Side-chain substitutions in a minibinder directed at a phage major capsid protein

The target was a major capsid protein from a Bacteroidales phage, possibly a single domain of it: MPLAVAMLINKILFSTTKVTGATTLTGPYVGVAAKDVFSFSAEPTFKEFNSMKADVLATGVDGEHLCWIMTKAQKAIAEATPKDAGSGIMVCENDRIAGLPVFTTHYIGEGNIGLGDWRYQPMGLFGDISFVIDPYSQARKDAVDFVLNVNYGTTTLRKEAFKLGKVAAAGAGA

The starting design was a minibinder of 71 residues: GFPFNYGGKKLIMPVPPFIDEKDAERAKKRFEKKMKDPEFKKLFEEFAKKANSQEGFVKAAKAYLPFFEQL

The two are predicted to dock like this:
Amino acid sequence: MPLAVAMLINKILFSTTKVTGATTLTGPYVGVAAKDVFSFSAEPTFKEFNSMKADVLATGVDGEHLCWIMTKAQKAIAEATPKDAGSGIMVCENDRIAGLPVFTTHYIGEGNIGLGDWRYQPMGLFGDISFVIDPYSQARKDAVDFVLNVNYGTTTLRKEAFKLGKVAAAGAGA
Amino acid sequence: GFPFNYGGKKLIMPVPPFIDEKDAERAKKRFEKKMKDPEFKKLFEEFAKKANSQEGFVKAAKAYLPFFEQL
């Protein structure tokens, strides 16, 4: 799959804002009402991660397929944040937080932490997408937009299987 | 997700975010192993027959929810 198509698909799936000009399709984190967003402190704690996990599990989704989505910078904060006083164990250990794997992408945006079971966001590409001829021109971007408007499908099958959280600004006290 | 061709369609299987080639290869091997189960294969084939357009994909994904819960 061409790199430009892969990048735009990732942007569609993980962004918290609708991607304009490519397709009408969105991922699970677009249009989340503020009241449904989980609030993390400026340095997210292990208790907060477990609370967000519990919110999703309470909907009836099993935890075997849940994973965290965040930026590399946000993961690095979790890797340096003590899980408790004195153990030397961090919130993120071995690429896991609260028993769930952590995956990173910049497309979710700084200060956003997603949780979800991605079995409930299927996607497909249809037909032949090899008609993009020149990888360095504006014609390539227009061809990618065309491919995703007619040859790409995705939908959120269970919105309750996904949760968006926001990290407080440093020094905000919230 | 990893690219997957079936019945003349390119599909991207919905696995945890698709970080590198190793994760994609593991997901592909897991999917290939599940395709040896005749019940799983039947569900996938029924889904794939209907997933032939953007609207068809969305309708089929909703109709075949149990398939996605087995991934």

The site combined the target's strand M123–F126, the adjoining loop W118–P122, and the stretch from Y152 to R158. The binder laid its second strand along target L125, followed it with a proline-rich loop, and set its third and fourth helices against the rest of the site. All structures, and the effects of all substitutions, were computed predictions rather than measurements. Each round was compared with the baseline, the best design up to that point.

The first round introduced Q70F+L71D at the binder's C terminus, where Q70 grazed target R119 and L71 packed against it. The variant ranked lower and could not be placed confidently on the target. An aspartate might have been expected to pair with arginine, but leucine may have served better by covering its hydrocarbon stem. The phenylalanine could equally have been responsible.

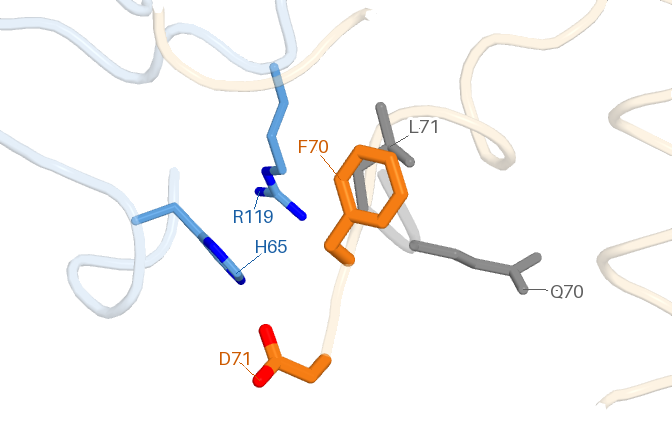
Q70F+L71D laid onto the earlier pose near target H65 and R119, with old side chains gray, new ones orange and target residues blue. Only one of the repeated predictions is pictured each time, with dashes for its possible hydrogen bonds; the description keeps to bonds found in a majority of the models.

Round two combined I12A+A61Q. I12, on the binder's second strand, lay against target M1, M123 and L125, while A61 in the third helix only brushed target P122, T155 and L157. The pair was predicted to destabilize the complex, and no reliable pose emerged. Alanine may have left a hydrophobic patch uncovered, or glutamine may have crowded a tight space.

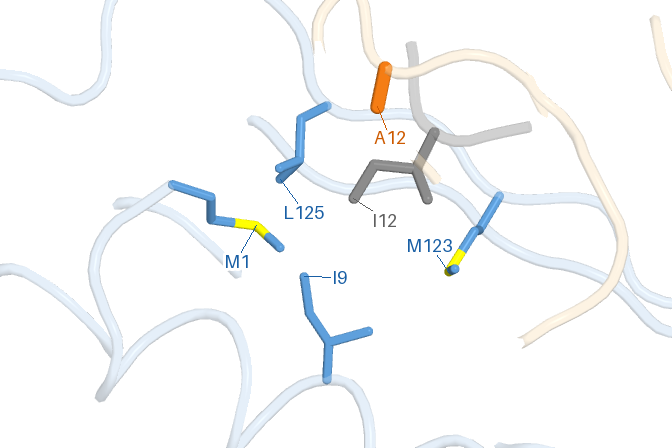
I12A laid onto the earlier pose, beside target M1, I9, M123 and L125.

In round three, I19Y+F68M changed a binder loop residue that scarcely reached target T104 and a fourth-helix ring that rested on target P122 and L157. This design scored below the baseline. Its binding mode was uncertain, so the cause was open, although a flexible methionine would plausibly cover proline less well than a flat ring.

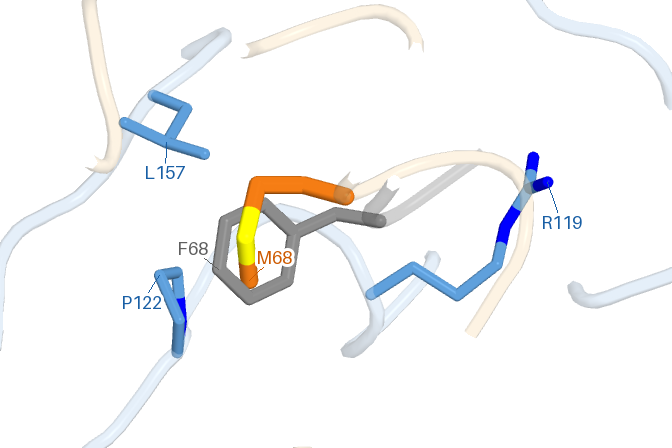
F68M with target R119, P122 and L157.

Round four tested I12L+E69D. Binder I12 contacted target M1, M123 and L125, and E69, in the fourth helix, hydrogen-bonded to target Y120 and, through its backbone, to R119. The substitutions were predicted to strengthen binding and entered the baseline. D69 kept both hydrogen bonds and added a salt bridge to target R158, whereas L12 packed only on L125. Nearby, binder A61, L65 and F68 gained contacts with target L157, R158 and Y120, respectively. The shorter acid probably seated this helix more closely, though its effect was not separated from that of L12.

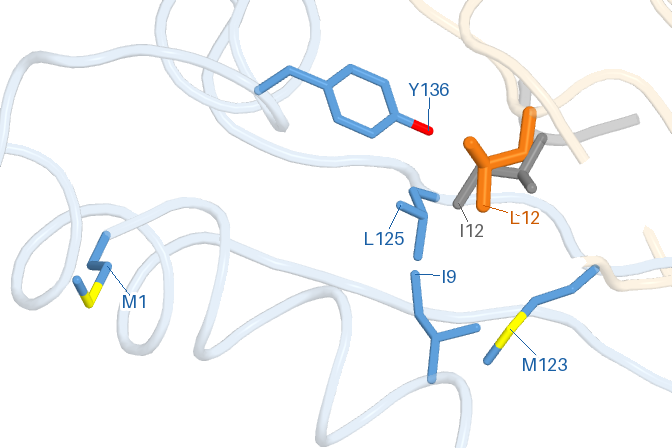
I12L among target M1, I9, M123 and L125.

L65Q, in round five, altered a fourth-helix leucine lying against target Y120, L157 and R158. It ranked lower, with no dependable placement of the binder. Since this was the only change, the position appeared to need a nonpolar side chain; an amide would be costly to bury against a ring, a leucine and an arginine stem.

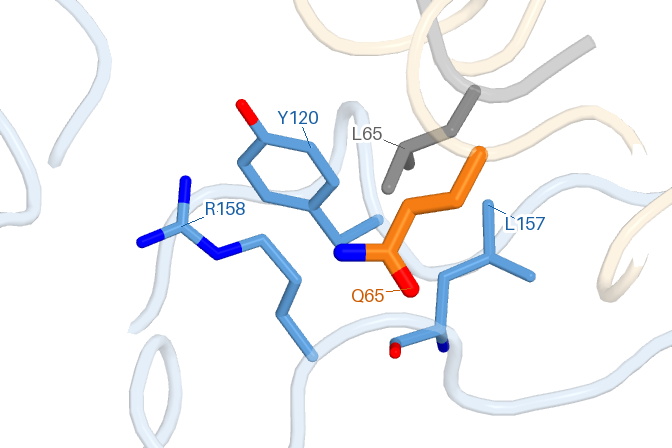
L65Q with target Y120, L157 and R158.

Round six made I19L, at the binder loop position that skimmed target T104. The ranking was essentially unchanged, and I19 was retained. Leucine reached target F103, and binder Q54 gained hydrogen bonds to the backbone of target L148 and N149, but these additions brought no evident advantage.

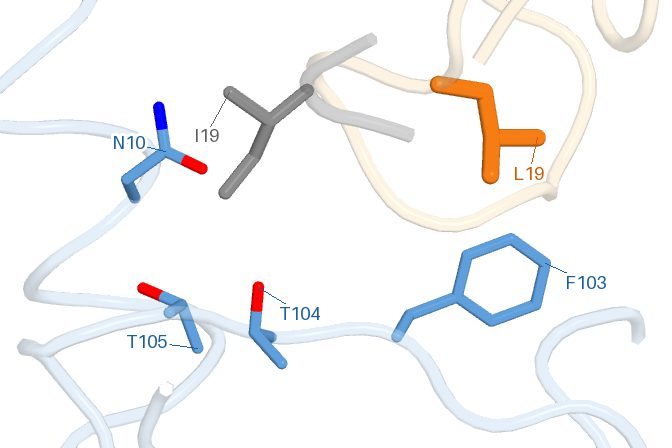
I19L near target N10, F103 and T104.

In round seven, K9N replaced a lysine on the binder's second strand that had no consistent contact with the target. A boost in binding was predicted, and N9 was carried forward. The asparagine packed on target F126 and hydrogen-bonded to the backbone of G127. A short amide probably engaged this edge of the site more readily than a long, mobile lysine.

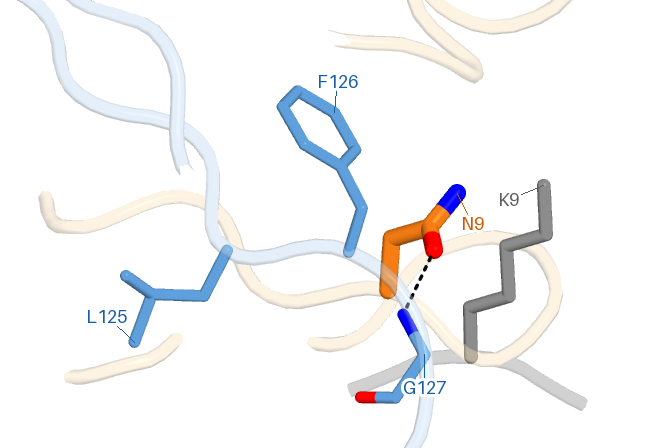
K9N beside target L125, F126 and G127.

Round eight brought P3L+K10T. P3, on the binder's first strand, touched target M1, and K10, on the second, packed on target L125 and shared a backbone hydrogen bond with it. The variant scored above the baseline and replaced it. Both new residues kept the same partners, while binder Q54 gained packing on target F126 and N151, and binder L12 lost its contact with L125. The contacts offered no clear explanation. Threonine favors strands and, unlike proline, leucine has a backbone NH, so either might have steadied the binder's sheet.

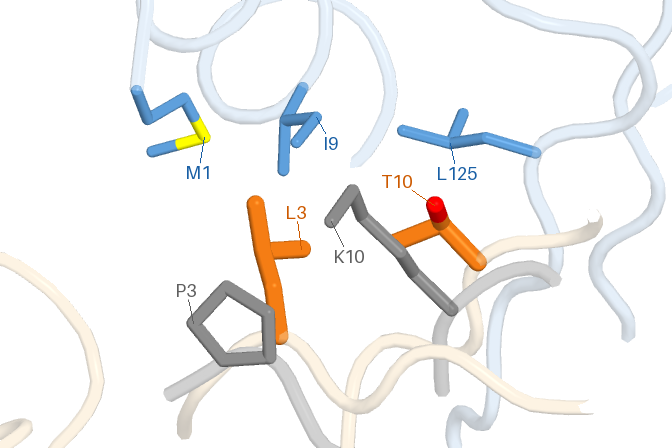
P3L+K10T with target M1, I9 and L125.

V15P followed in round nine, at a binder loop residue with no lasting target contact. The design ranked level with the baseline and was not adopted. The proline lightly touched target W118, binder P17 exchanged target F103 for I9, and binder F18 reached target I69. The loop seemed to trade contacts without net benefit.

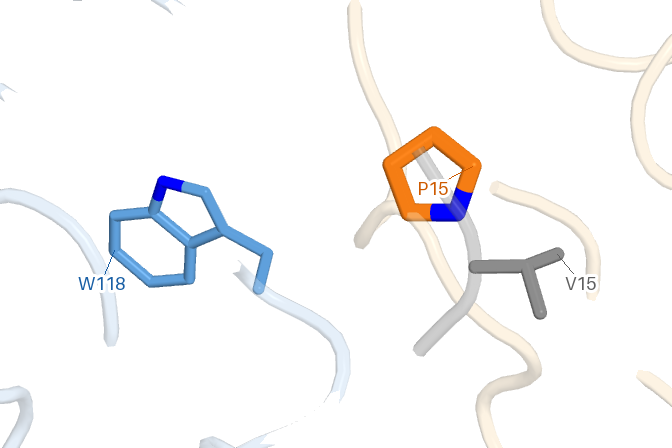
V15P next to target W118.

Round ten paired L3V+N52M. Binder L3 packed on target M1, and N52, in the loop before the third helix, was at the fringe of target F126. Binding was predicted to diminish. V3 no longer held M1, and M52 came no further into contact than asparagine had. The shorter reach of valine was the likelier cause, although it was not tested alone.

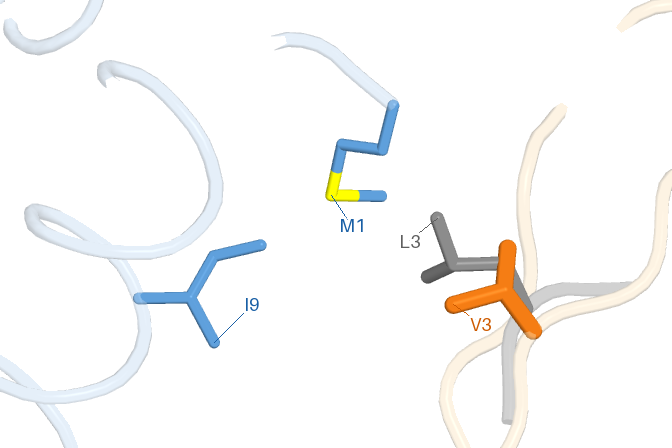
L3V near target M1 and I9.

Round eleven made F57L in the binder's third helix, where the ring lay across target P122, M123, G124, F126, G153 and T154. The variant ranked far lower. Leucine lost M123 and G124, and binder Q54 shifted, exchanging its hydrogen bond to the backbone of target Y152 for one to T154. Glycines leave a shallow floor of exposed backbone, which a broad aromatic ring presumably covered much better than a branched aliphatic group.

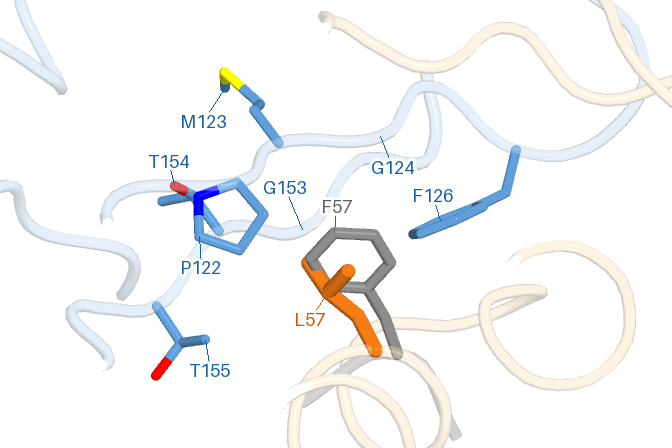
F57L over target P122, M123, G124, F126, G153 and T154.

In round twelve, F68Y+L71R changed the binder ring that sat against target Y120, P122 and L157, together with the terminal leucine on target R119. The pair was predicted to destabilize the complex severely, and the pose became unreliable. The added hydroxyl may have been buried without a partner, or the new arginine repelled by R119; the round could not distinguish these.

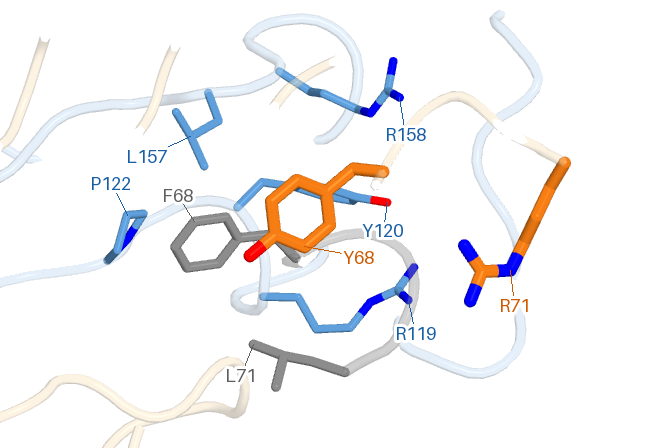
F68Y+L71R laid onto the earlier pose, with target R119, Y120, P122, L157 and R158.

V58L, in round thirteen, enlarged a third-helix residue that rested on target T155. It scored below the baseline. Leucine added contacts with target L25 and T154, but binder Q54 lost its packing on target N151 and Y152, and binder F57 lost T154. The extra bulk may have nudged the helix out of its preferred seat.

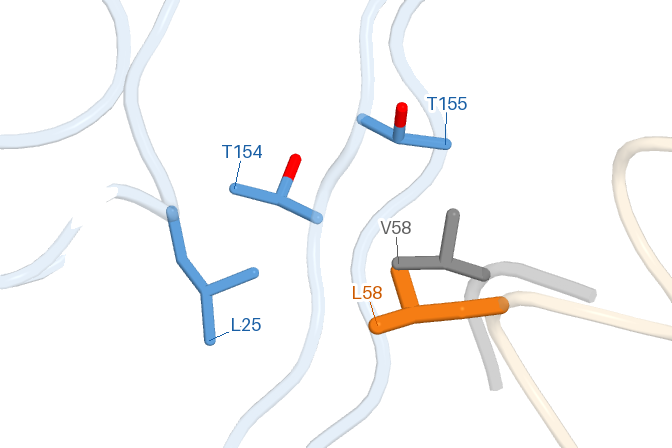
L58 in place of V58, with target L25, T154 and T155.

Round fourteen tried L12V on the binder's second strand, where leucine by then packed on target M123 and formed a backbone hydrogen bond with it. This was predicted to stabilize the complex, and V12 joined the baseline. Valine preserved both interactions and added target I9, while binder F18 gained target A6 and binder F57 lost target T154. A compact, β-branched residue probably suited the strand and let the following loop approach the target's helix.

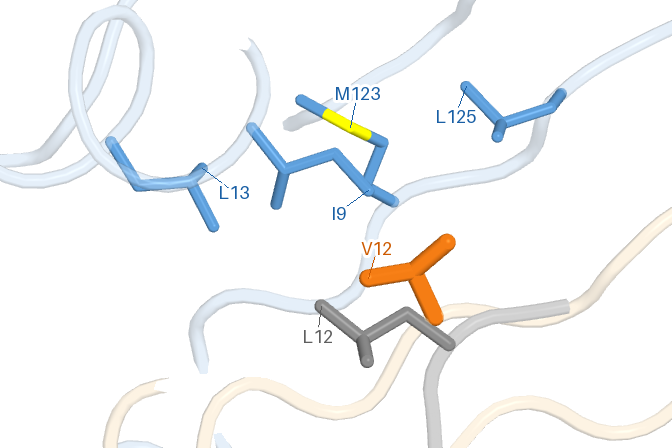
L12V among target I9, L13, M123 and L125.

Round fifteen combined M13I+F18L. M13, on the binder's second strand, made no persistent target contact, whereas F18 in the loop lay on target A6 and I9. The prediction was for weaker binding. I13 picked up target P122, but L18 lost hold of the target's helix. The missing ring may have outweighed the new contact, though neither substitution was isolated.

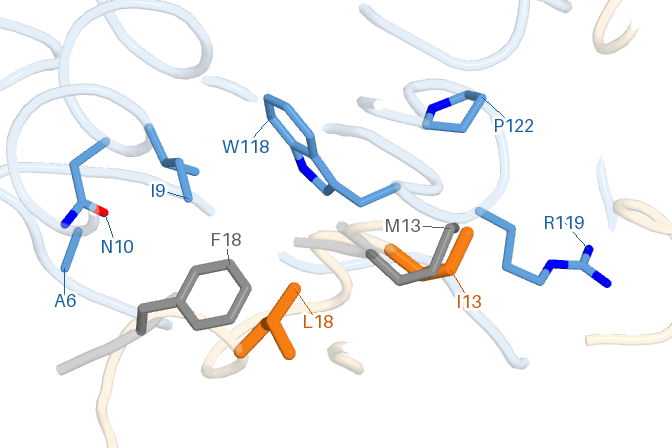
M13I+F18L with target A6, I9, W118 and P122.

In round sixteen, N9Y replaced the binder's strand asparagine, which packed on target F126. The variant ranked lower. Tyrosine also lay on F126 but found no new partner, and binder F18 lost target A6. Taken with the original lysine, this suggested that larger side chains fitted here less well than a small polar one.

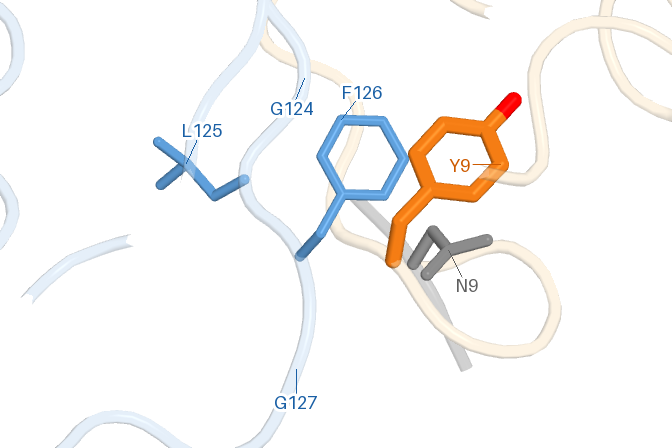
N9Y beside target G124, L125, F126 and G127.

The best design was the one reached in round fourteen, which differed from the start by P3L+K9N+K10T+I12V+E69D. It ranked far above the starting design, and its interface was predicted with confidence.

Its sequence was: GFLFNYGGNTLVMPVPPFIDEKDAERAKKRFEKKMKDPEFKKLFEEFAKKANSQEGFVKAAKAYLPFFDQL

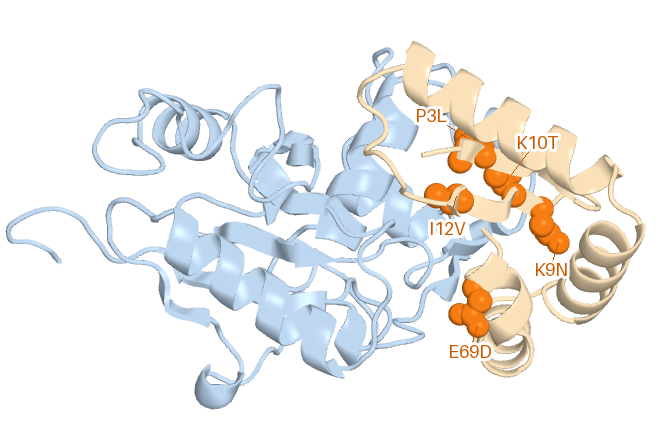
The final complex, with the target pale blue, the binder pale orange and side chains that differ from the start as orange spheres.

Overall, the predictions favored a binder that paired a strand with the target's backbone at M123 and L125 and covered the neighboring surface with closely fitted hydrophobic groups. The clearest preferences were for phenylalanine at binder position 57, over target P122–G124 and G153, and leucine at 65, against target Y120, L157 and R158. Single substitutions also favored compact residues: asparagine at binder position 9 beside target F126, valine at 12 against target I9 and M123, and valine at 58 on target T155.

With less certainty, because they were tested only in pairs, the predictions favored binder L3 on target M1, T10 on target L125, F18 on target A6 and I9, F68 on target Y120, P122 and L157, and D69 opposite target R158. They argued against shrinking binder F57, making position 65 polar or adding bulk at 9 or 58, and more tentatively against alanine at 12 or a charge at 71. Extra contacts alone, as at binder positions 15 and 19, brought no predicted gain.